# Fitting a nanobody to the helices of ZapA

A lysine juts from the first helix of the archaeal cell division protein ZapA, its positive charge right beside a greasy patch of isoleucine and valine. That mixed surface was the site for a nanobody design. Every structure and binding change described here was a model's prediction, not an observation.

The target, possibly a single domain: MEIQIKMVSAASEVFNYKKKNPIAIHEEIFQHVSDHIKEQRIRDGHIKLAMIAAAGKAFEIANKNPDLSEKEQLKQFVDHIPEILASIEED

The starting nanobody: QVQLQESGGGLVQAGGSLRLSCAASGQTDSIIVIGWFRQAPGKEREFVALIIWGSDVPYYADSVQGRFTISRDNAETTVYLQMNSLKPEDTAVYYCAAQIRSDRPSGSHDEYWGQGTQVTVSS

Folding the sequences together gives this model.
Amino acid sequence: MEIQIKMVSAASEVFNYKKKNPIAIHEEIFQHVSDHIKEQRIRDGHIKLAMIAAAGKAFEIANKNPDLSEKEQLKQFVDHIPEILASIEED
Amino acid sequence: QVQLQESGGGLVQAGGSLRLSCAASGQTDSIIVIGWFRQAPGKEREFVALIIWGSDVPYYADSVQGRFTISRDNAETTVYLQMNSLKPEDTAVYYCAAQIRSDRPSGSHDEYWGQGTQVTVSS
């Protein structure tokens, strides 16, 4: 299953949304990610959980680094993939 | 639209090396990420590696870390997977896939897959 590439997909959408909506709050970000998950037709609960966790980390990165390009924000995001995957496996 | 073509597969002895290529054509400026995946007969398709488009930061599955390297030429739209220290367990059809940002309001990404290239590692 392509969980890692779906996590990158979710993070990318957070970064893009935040650039278009710089004052977006957590609720708006998770609503956007929820819509993204539906459009991608993701039905696997484990993958959905990973995408939501990726969105949270991406939002944190975006808030700390608002001037970085999406590509550079994704670069920072990739470093967190192992920790996110580990966290959702304990659930 | 993006088209992906894999090449470089073949038969190799355990311990050997192969280099796979994924040539992307079309609207390549909208690519977000390219990944390599593989599928052995009777098994689920599994993640191998990905590369972030532009920044070229790689990420690898644990099973290939240290043996495989994903890269991109600076100016090219071709992604490579250098596979070293190959094992019989690496035998599979290898696919590249790309995610492309769409214009849809929901933030959908379009996903494109190559046709695959066979890698066979004999013991």

Residues are numbered sequentially along each chain, not by an antibody scheme. At the start, the nanobody's framework met target Glu2, Gln4 and Ile5, its CDR2 loop lay against Val8, Leu74 and Val78, and its CDR3 reached Lys6, Ser9, Glu13 and Glu39. A script chose the replacements, and each variant was compared with the working design, the best so far.

## W53I/R104N/S106N

The predicted verdict on W53I/R104N/S106N was impaired binding. In CDR3, Arg104 had formed a salt bridge with target Glu39 and Ser106 had hydrogen-bonded to it. Neither asparagine kept a lasting contact, which probably explains the loss. CDR2 position 53 only grazed target Lys71 either way. The starting design stayed.

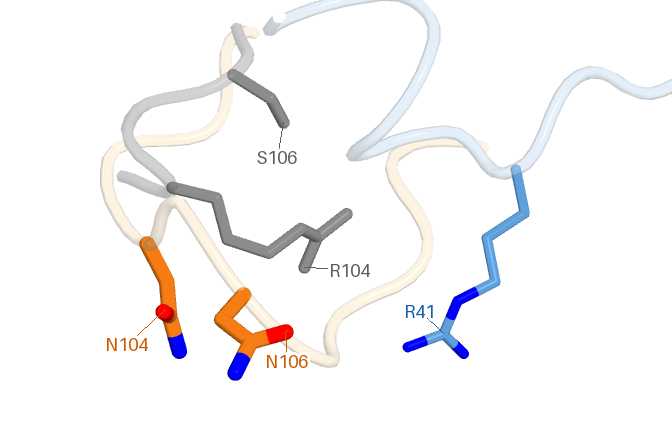
R104N and S106N near target Arg41, with the old binder overlaid on the new pose, old side chains gray, new ones orange and target residues blue. Throughout, dashed lines are the polar contacts of just the one model drawn; the text counts only contacts that most of the models share.

## G54D/Q99D/S106N

For binding, G54D/Q99D/S106N was predicted to be beneficial. In CDR3, Asp99 kept the glutamine's contact with target Ile5 and hydrogen bond to Ser9, and added a salt bridge to Lys6. That charge pairing was the likeliest source of the gain, since neither Asp54 nor Asn106 held a steady contact. This became the working design.

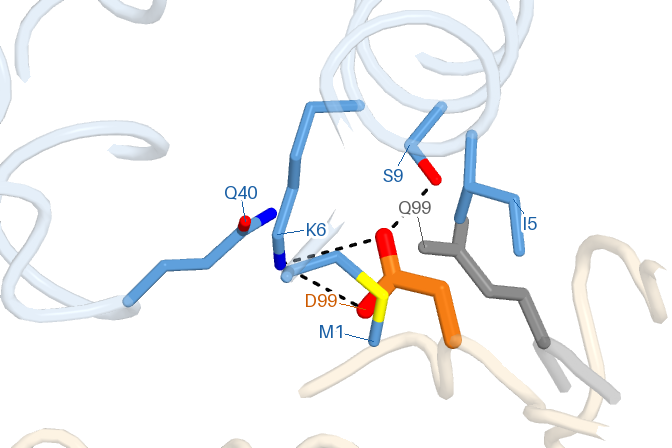
Q99D among target Ile5, Lys6 and Ser9.

## I32L/R104Y/H109P

With I32L/R104Y/H109P installed, the nanobody was a superior binder in the model. In CDR1, Leu32 spread across target Val8, Ser9 and Ser12, where isoleucine had reached only Ser9. In CDR3, His109 had rested against target Gln40, while proline made a backbone hydrogen bond to it and leaned on Glu39. Position 104 was idle before and after. Closer fit at 32 or 109 may have helped, and all three were kept.

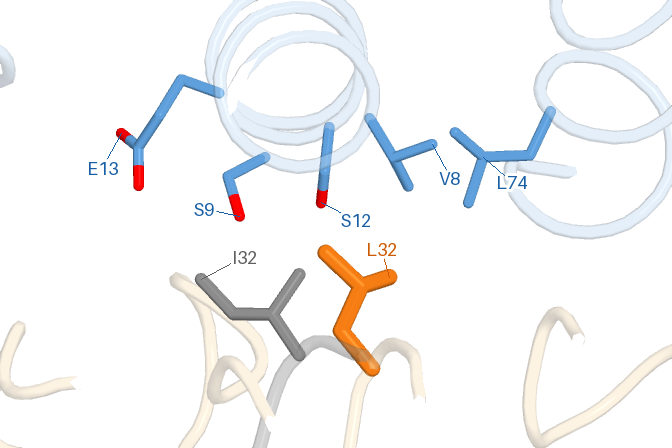
I32L beside target Val8, Ser9 and Ser12.

## G35N/D99G/E111G

Where G35N/D99G/E111G was made, predicted affinity fell steeply. CDR3 residues Asp99 and Glu111 had both formed salt bridges with target Lys6, and the glycines offered nothing in their place. Asn35 in CDR1 gained contact with target Ile5, but that apparently could not make up for the missing side chains. The variant was dropped.

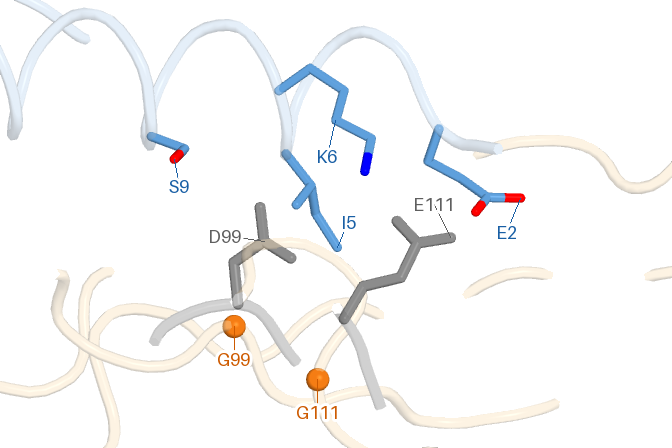
D99G and E111G facing target Glu2, Ile5, Lys6 and Ser9.

## W53I

Under W53I alone, computed binding was essentially unaffected. Neither tryptophan nor isoleucine at this CDR2 position engaged the target steadily, and nearby contacts merely reshuffled. The working design kept Trp53.

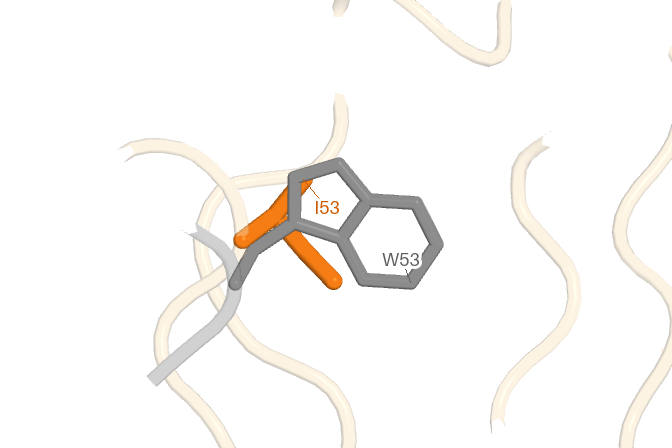
W53I, with no target residue close enough to draw.

## D54E/S102Y/P109D

For D54E/S102Y/P109D, the modelled verdict was impairment. Ser102 in CDR3 had hydrogen-bonded to target Glu13 and Asn16, whereas tyrosine only lay against Glu13. Backbone hydrogen bonds also vanished, from binder position 54 to target Lys71 and from 109 to Gln40. Any of these losses could have mattered, and the set was discarded.

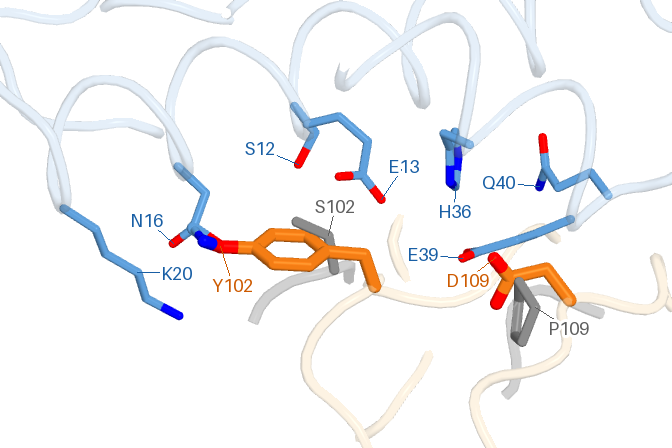
S102Y and P109D near target Glu13, Asn16, Glu39 and Gln40.

## P58T/D110G/E111I

P58T/D110G/E111I was computed to benefit binding. Binder Glu111 had paired with target Lys6, but at the price of sitting near the like-charged Glu2. Isoleucine nestled against both, plausibly relieving the repulsion while Asp99 still paired with the lysine. Positions 58 and 110 remained on the fringe of the interface. All three were carried forward.

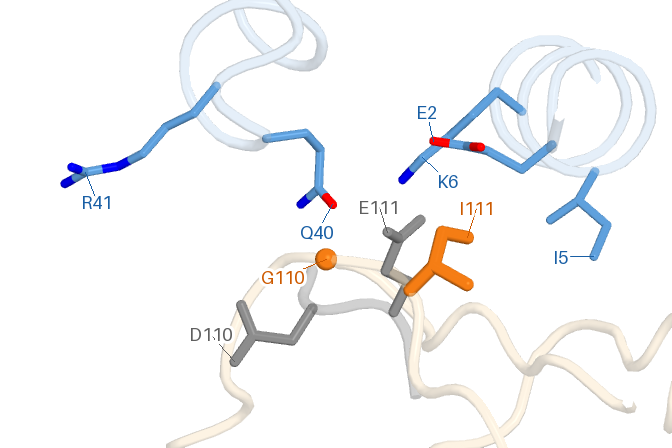
E111I and D110G near target Glu2, Lys6 and Gln40.

## V57E/D99Q/P109N

With V57E/D99Q/P109N, the model gave a far inferior binder. In CDR2, Glu57 lost the valine's contact with target Leu74 and brought a negative charge close to Asp79. Binder Gln99 reduced the salt bridge with target Lys6 to a hydrogen bond, and Asn109 only brushed Gln40, which proline had rested against. Poorer charge matching probably contributed, and nothing was kept.

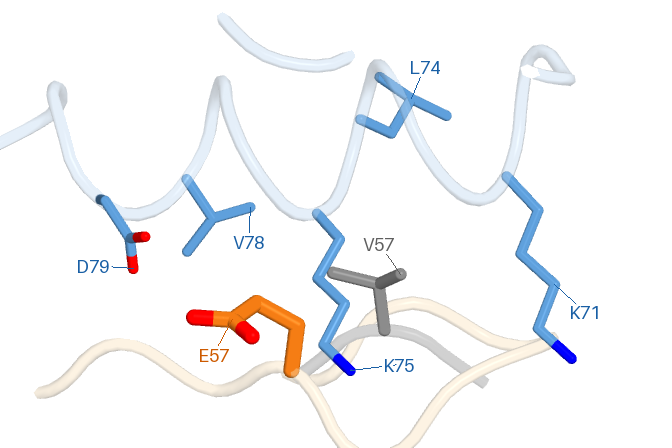
V57E beside target Leu74, Lys75, Val78 and Asp79.

## P105K

Where P105K was made, predicted affinity was preserved. This CDR3 position had no lasting contact as proline or lysine, so the new charge apparently found no partner. The working design stood.

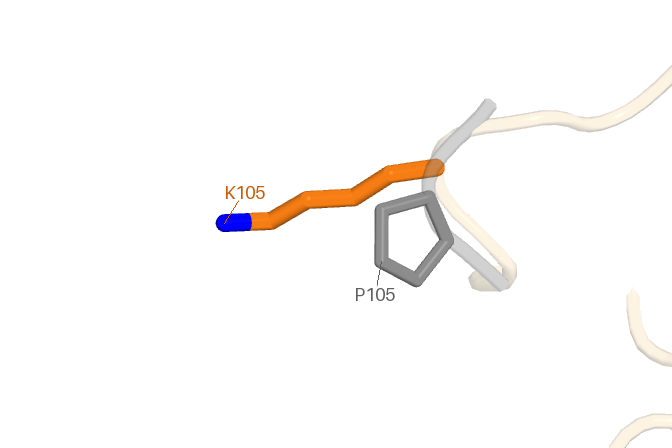
P105K, with no target residue within drawing range.

## S55T/S102R/I111A

Under S55T/S102R/I111A, modelled binding was about the same. Binder Arg102 replaced the serine's hydrogen bond to target Glu13 with salt bridges to Glu13 and Glu39, and Thr55 added target Glu70 to its Lys71 contact. Binder Ala111, however, no longer reached target Lys6. Gains and losses may have cancelled, and the variant was not adopted.

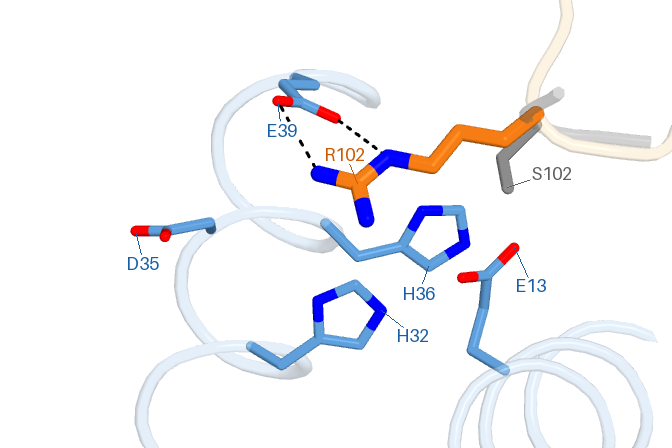
S102R among target Glu13, His32, His36 and Glu39.

## G35A/I52F/Y59L

G35A/I52F/Y59L drew a predicted verdict of impairment. Tyr59 in CDR2 had covered target Val78, Ile81 and Pro82. The smaller leucine kept Ile81 and picked up Gln4 but let go of the others, a plausible cost. Binder Phe52 met target Val8 and Leu74 as isoleucine had, and Ala35 gained Ile5. The set was rejected.

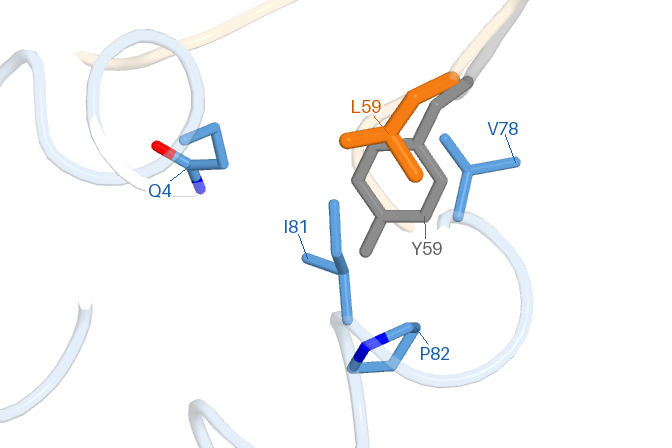
Y59L beside target Gln4, Val78, Ile81 and Pro82.

## W53I in a new background

Tried on the current working design, W53I was predicted to be beneficial. Neither side chain held a steady contact with the target, so the contacts did not explain why a previously neutral replacement now helped. Ile53 joined the working design.

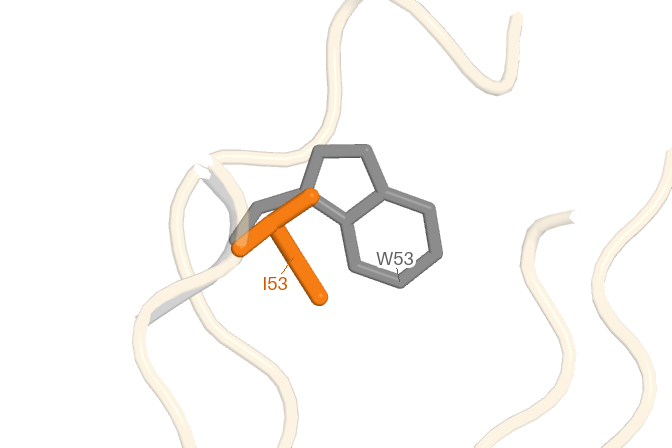
W53I, again with no target residue near enough to show.

## L50W/S55W/A97V

With L50W/S55W/A97V installed, the nanobody was computed to be a far inferior binder, and it could not be placed reliably on the target. In CDR2, Leu50 had fitted against target Gln4 and Val8, and Ser55 against Lys71, while Ala97 in CDR3 had skimmed Ile5. Enlarging all three may have overcrowded the interface, though no trustworthy structure showed this. None was retained.

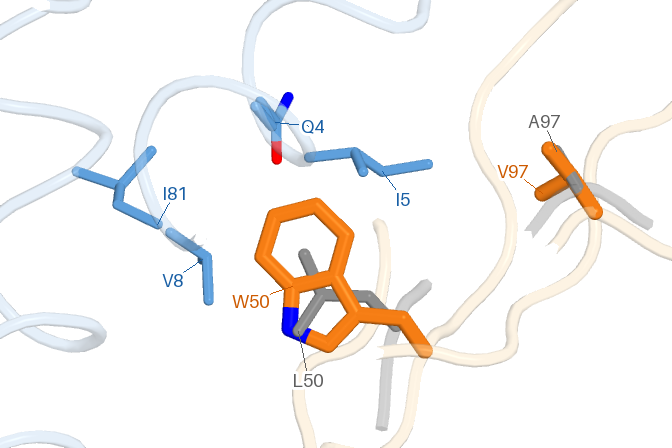
L50W and A97V near target Gln4, Ile5, Val8 and Ile81.

## L32I/I52F/S55T

Where L32I/I52F/S55T was made, expected affinity slipped. Returning binder position 32 to isoleucine gave up target Ser12, while Thr55 extended from target Lys71 to Glu70 and Leu74. Binder Phe52 again reached nothing that isoleucine had not. It had now appeared in two weaker variants, suggesting a poorer fit, but never alone. The working design was unchanged.

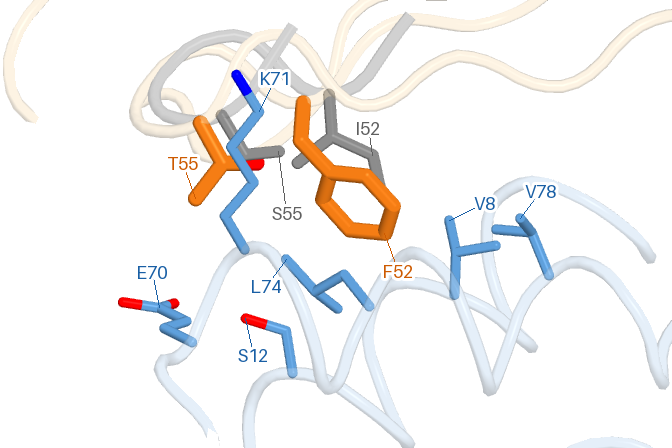
I52F and S55T near target Val8, Glu70, Lys71 and Leu74.

## I111Q

Under I111Q, predicted binding was much worse. In the working design, Ile111 lay against target Glu2, Ile5 and Lys6, but glutamine kept only Glu2. This lone replacement suggested that the spot suited nonpolar carbon, and that a neutral amide supplied neither that nor the earlier glutamate's salt bridge. Ile111 stayed.

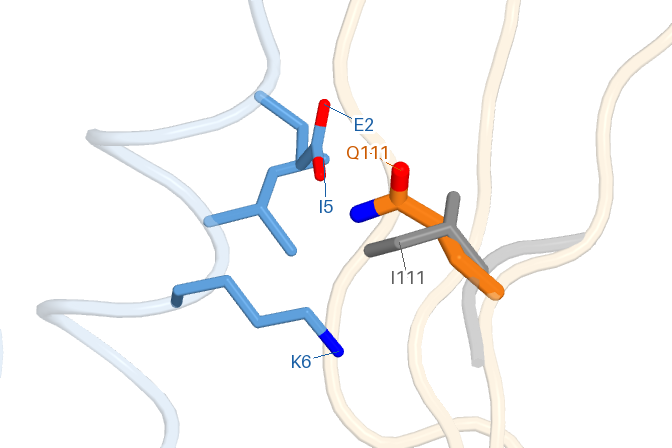
I111Q facing target Glu2, Ile5 and Lys6.

## L32E/I52W/D99H

The computed verdict on L32E/I52W/D99H was severe impairment, with no dependable bound structure. The variant put a charge where binder Leu32 had met target Ser9 and Ser12, added bulk where Ile52 had met Val8 and Leu74, and removed the acid that paired with Lys6. Any of these could have been responsible, and all were discarded.

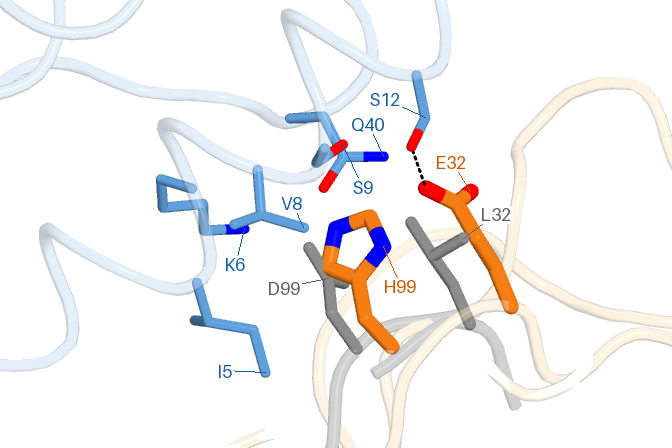
D99H and L32E near target Lys6, Ser9 and Ser12.

## The final design

The best design carried I32L/W53I/G54D/P58T/Q99D/R104Y/S106N/H109P/D110G/E111I. It was predicted to bind far better than the start, and its interface was modelled with confidence.

Its sequence: QVQLQESGGGLVQAGGSLRLSCAASGQTDSILVIGWFRQAPGKEREFVALIIIDSDVTYYADSVQGRFTISRDNAETTVYLQMNSLKPEDTAVYYCAADIRSDYPNGSPGIYWGQGTQVTVSS

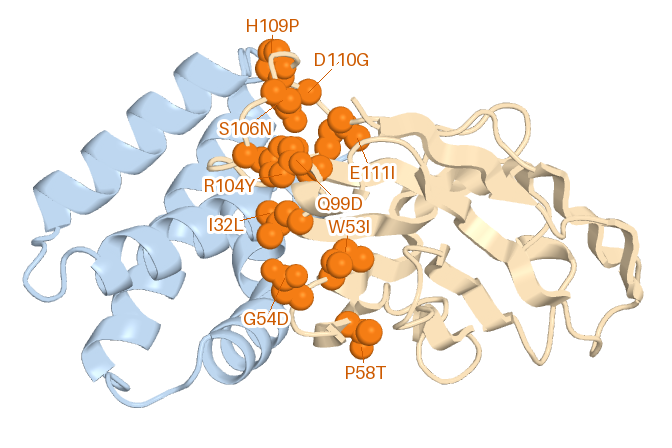
The final complex, with the target pale blue, the binder pale orange and side chains that differ from the start as orange spheres.

## What this target wants from a binder

The predictions favored an aspartate at binder position 99, pairing with target Lys6 and hydrogen-bonding to Ser9. Beside it they favored isoleucine at 111, against target Glu2, Ile5 and Lys6, the interface contact best supported by a single replacement.

Around that core, they favored moderately sized nonpolar side chains on the binder: Leu32 at target Ser9 and Ser12, Leu50 and Ile52 over Val8, and Val57 along Leu74 and Val78. Binder Tyr59 supplied a broad ring across target Val78, Ile81 and Pro82, while framework Phe37 and Phe47 covered Glu2, Gln4 and Ile5. At the rim, binder Ser102 hydrogen-bonded to target Glu13 and Pro109 rested against Gln40.

The predictions disfavored glutamine at 111, loss of the acid at 99, acids near target Glu2 or Asp79, and aromatic bulk at binder positions 50, 52 and 55. Apart from the glutamine, these warnings came from replacements made in groups, so they remain inferences.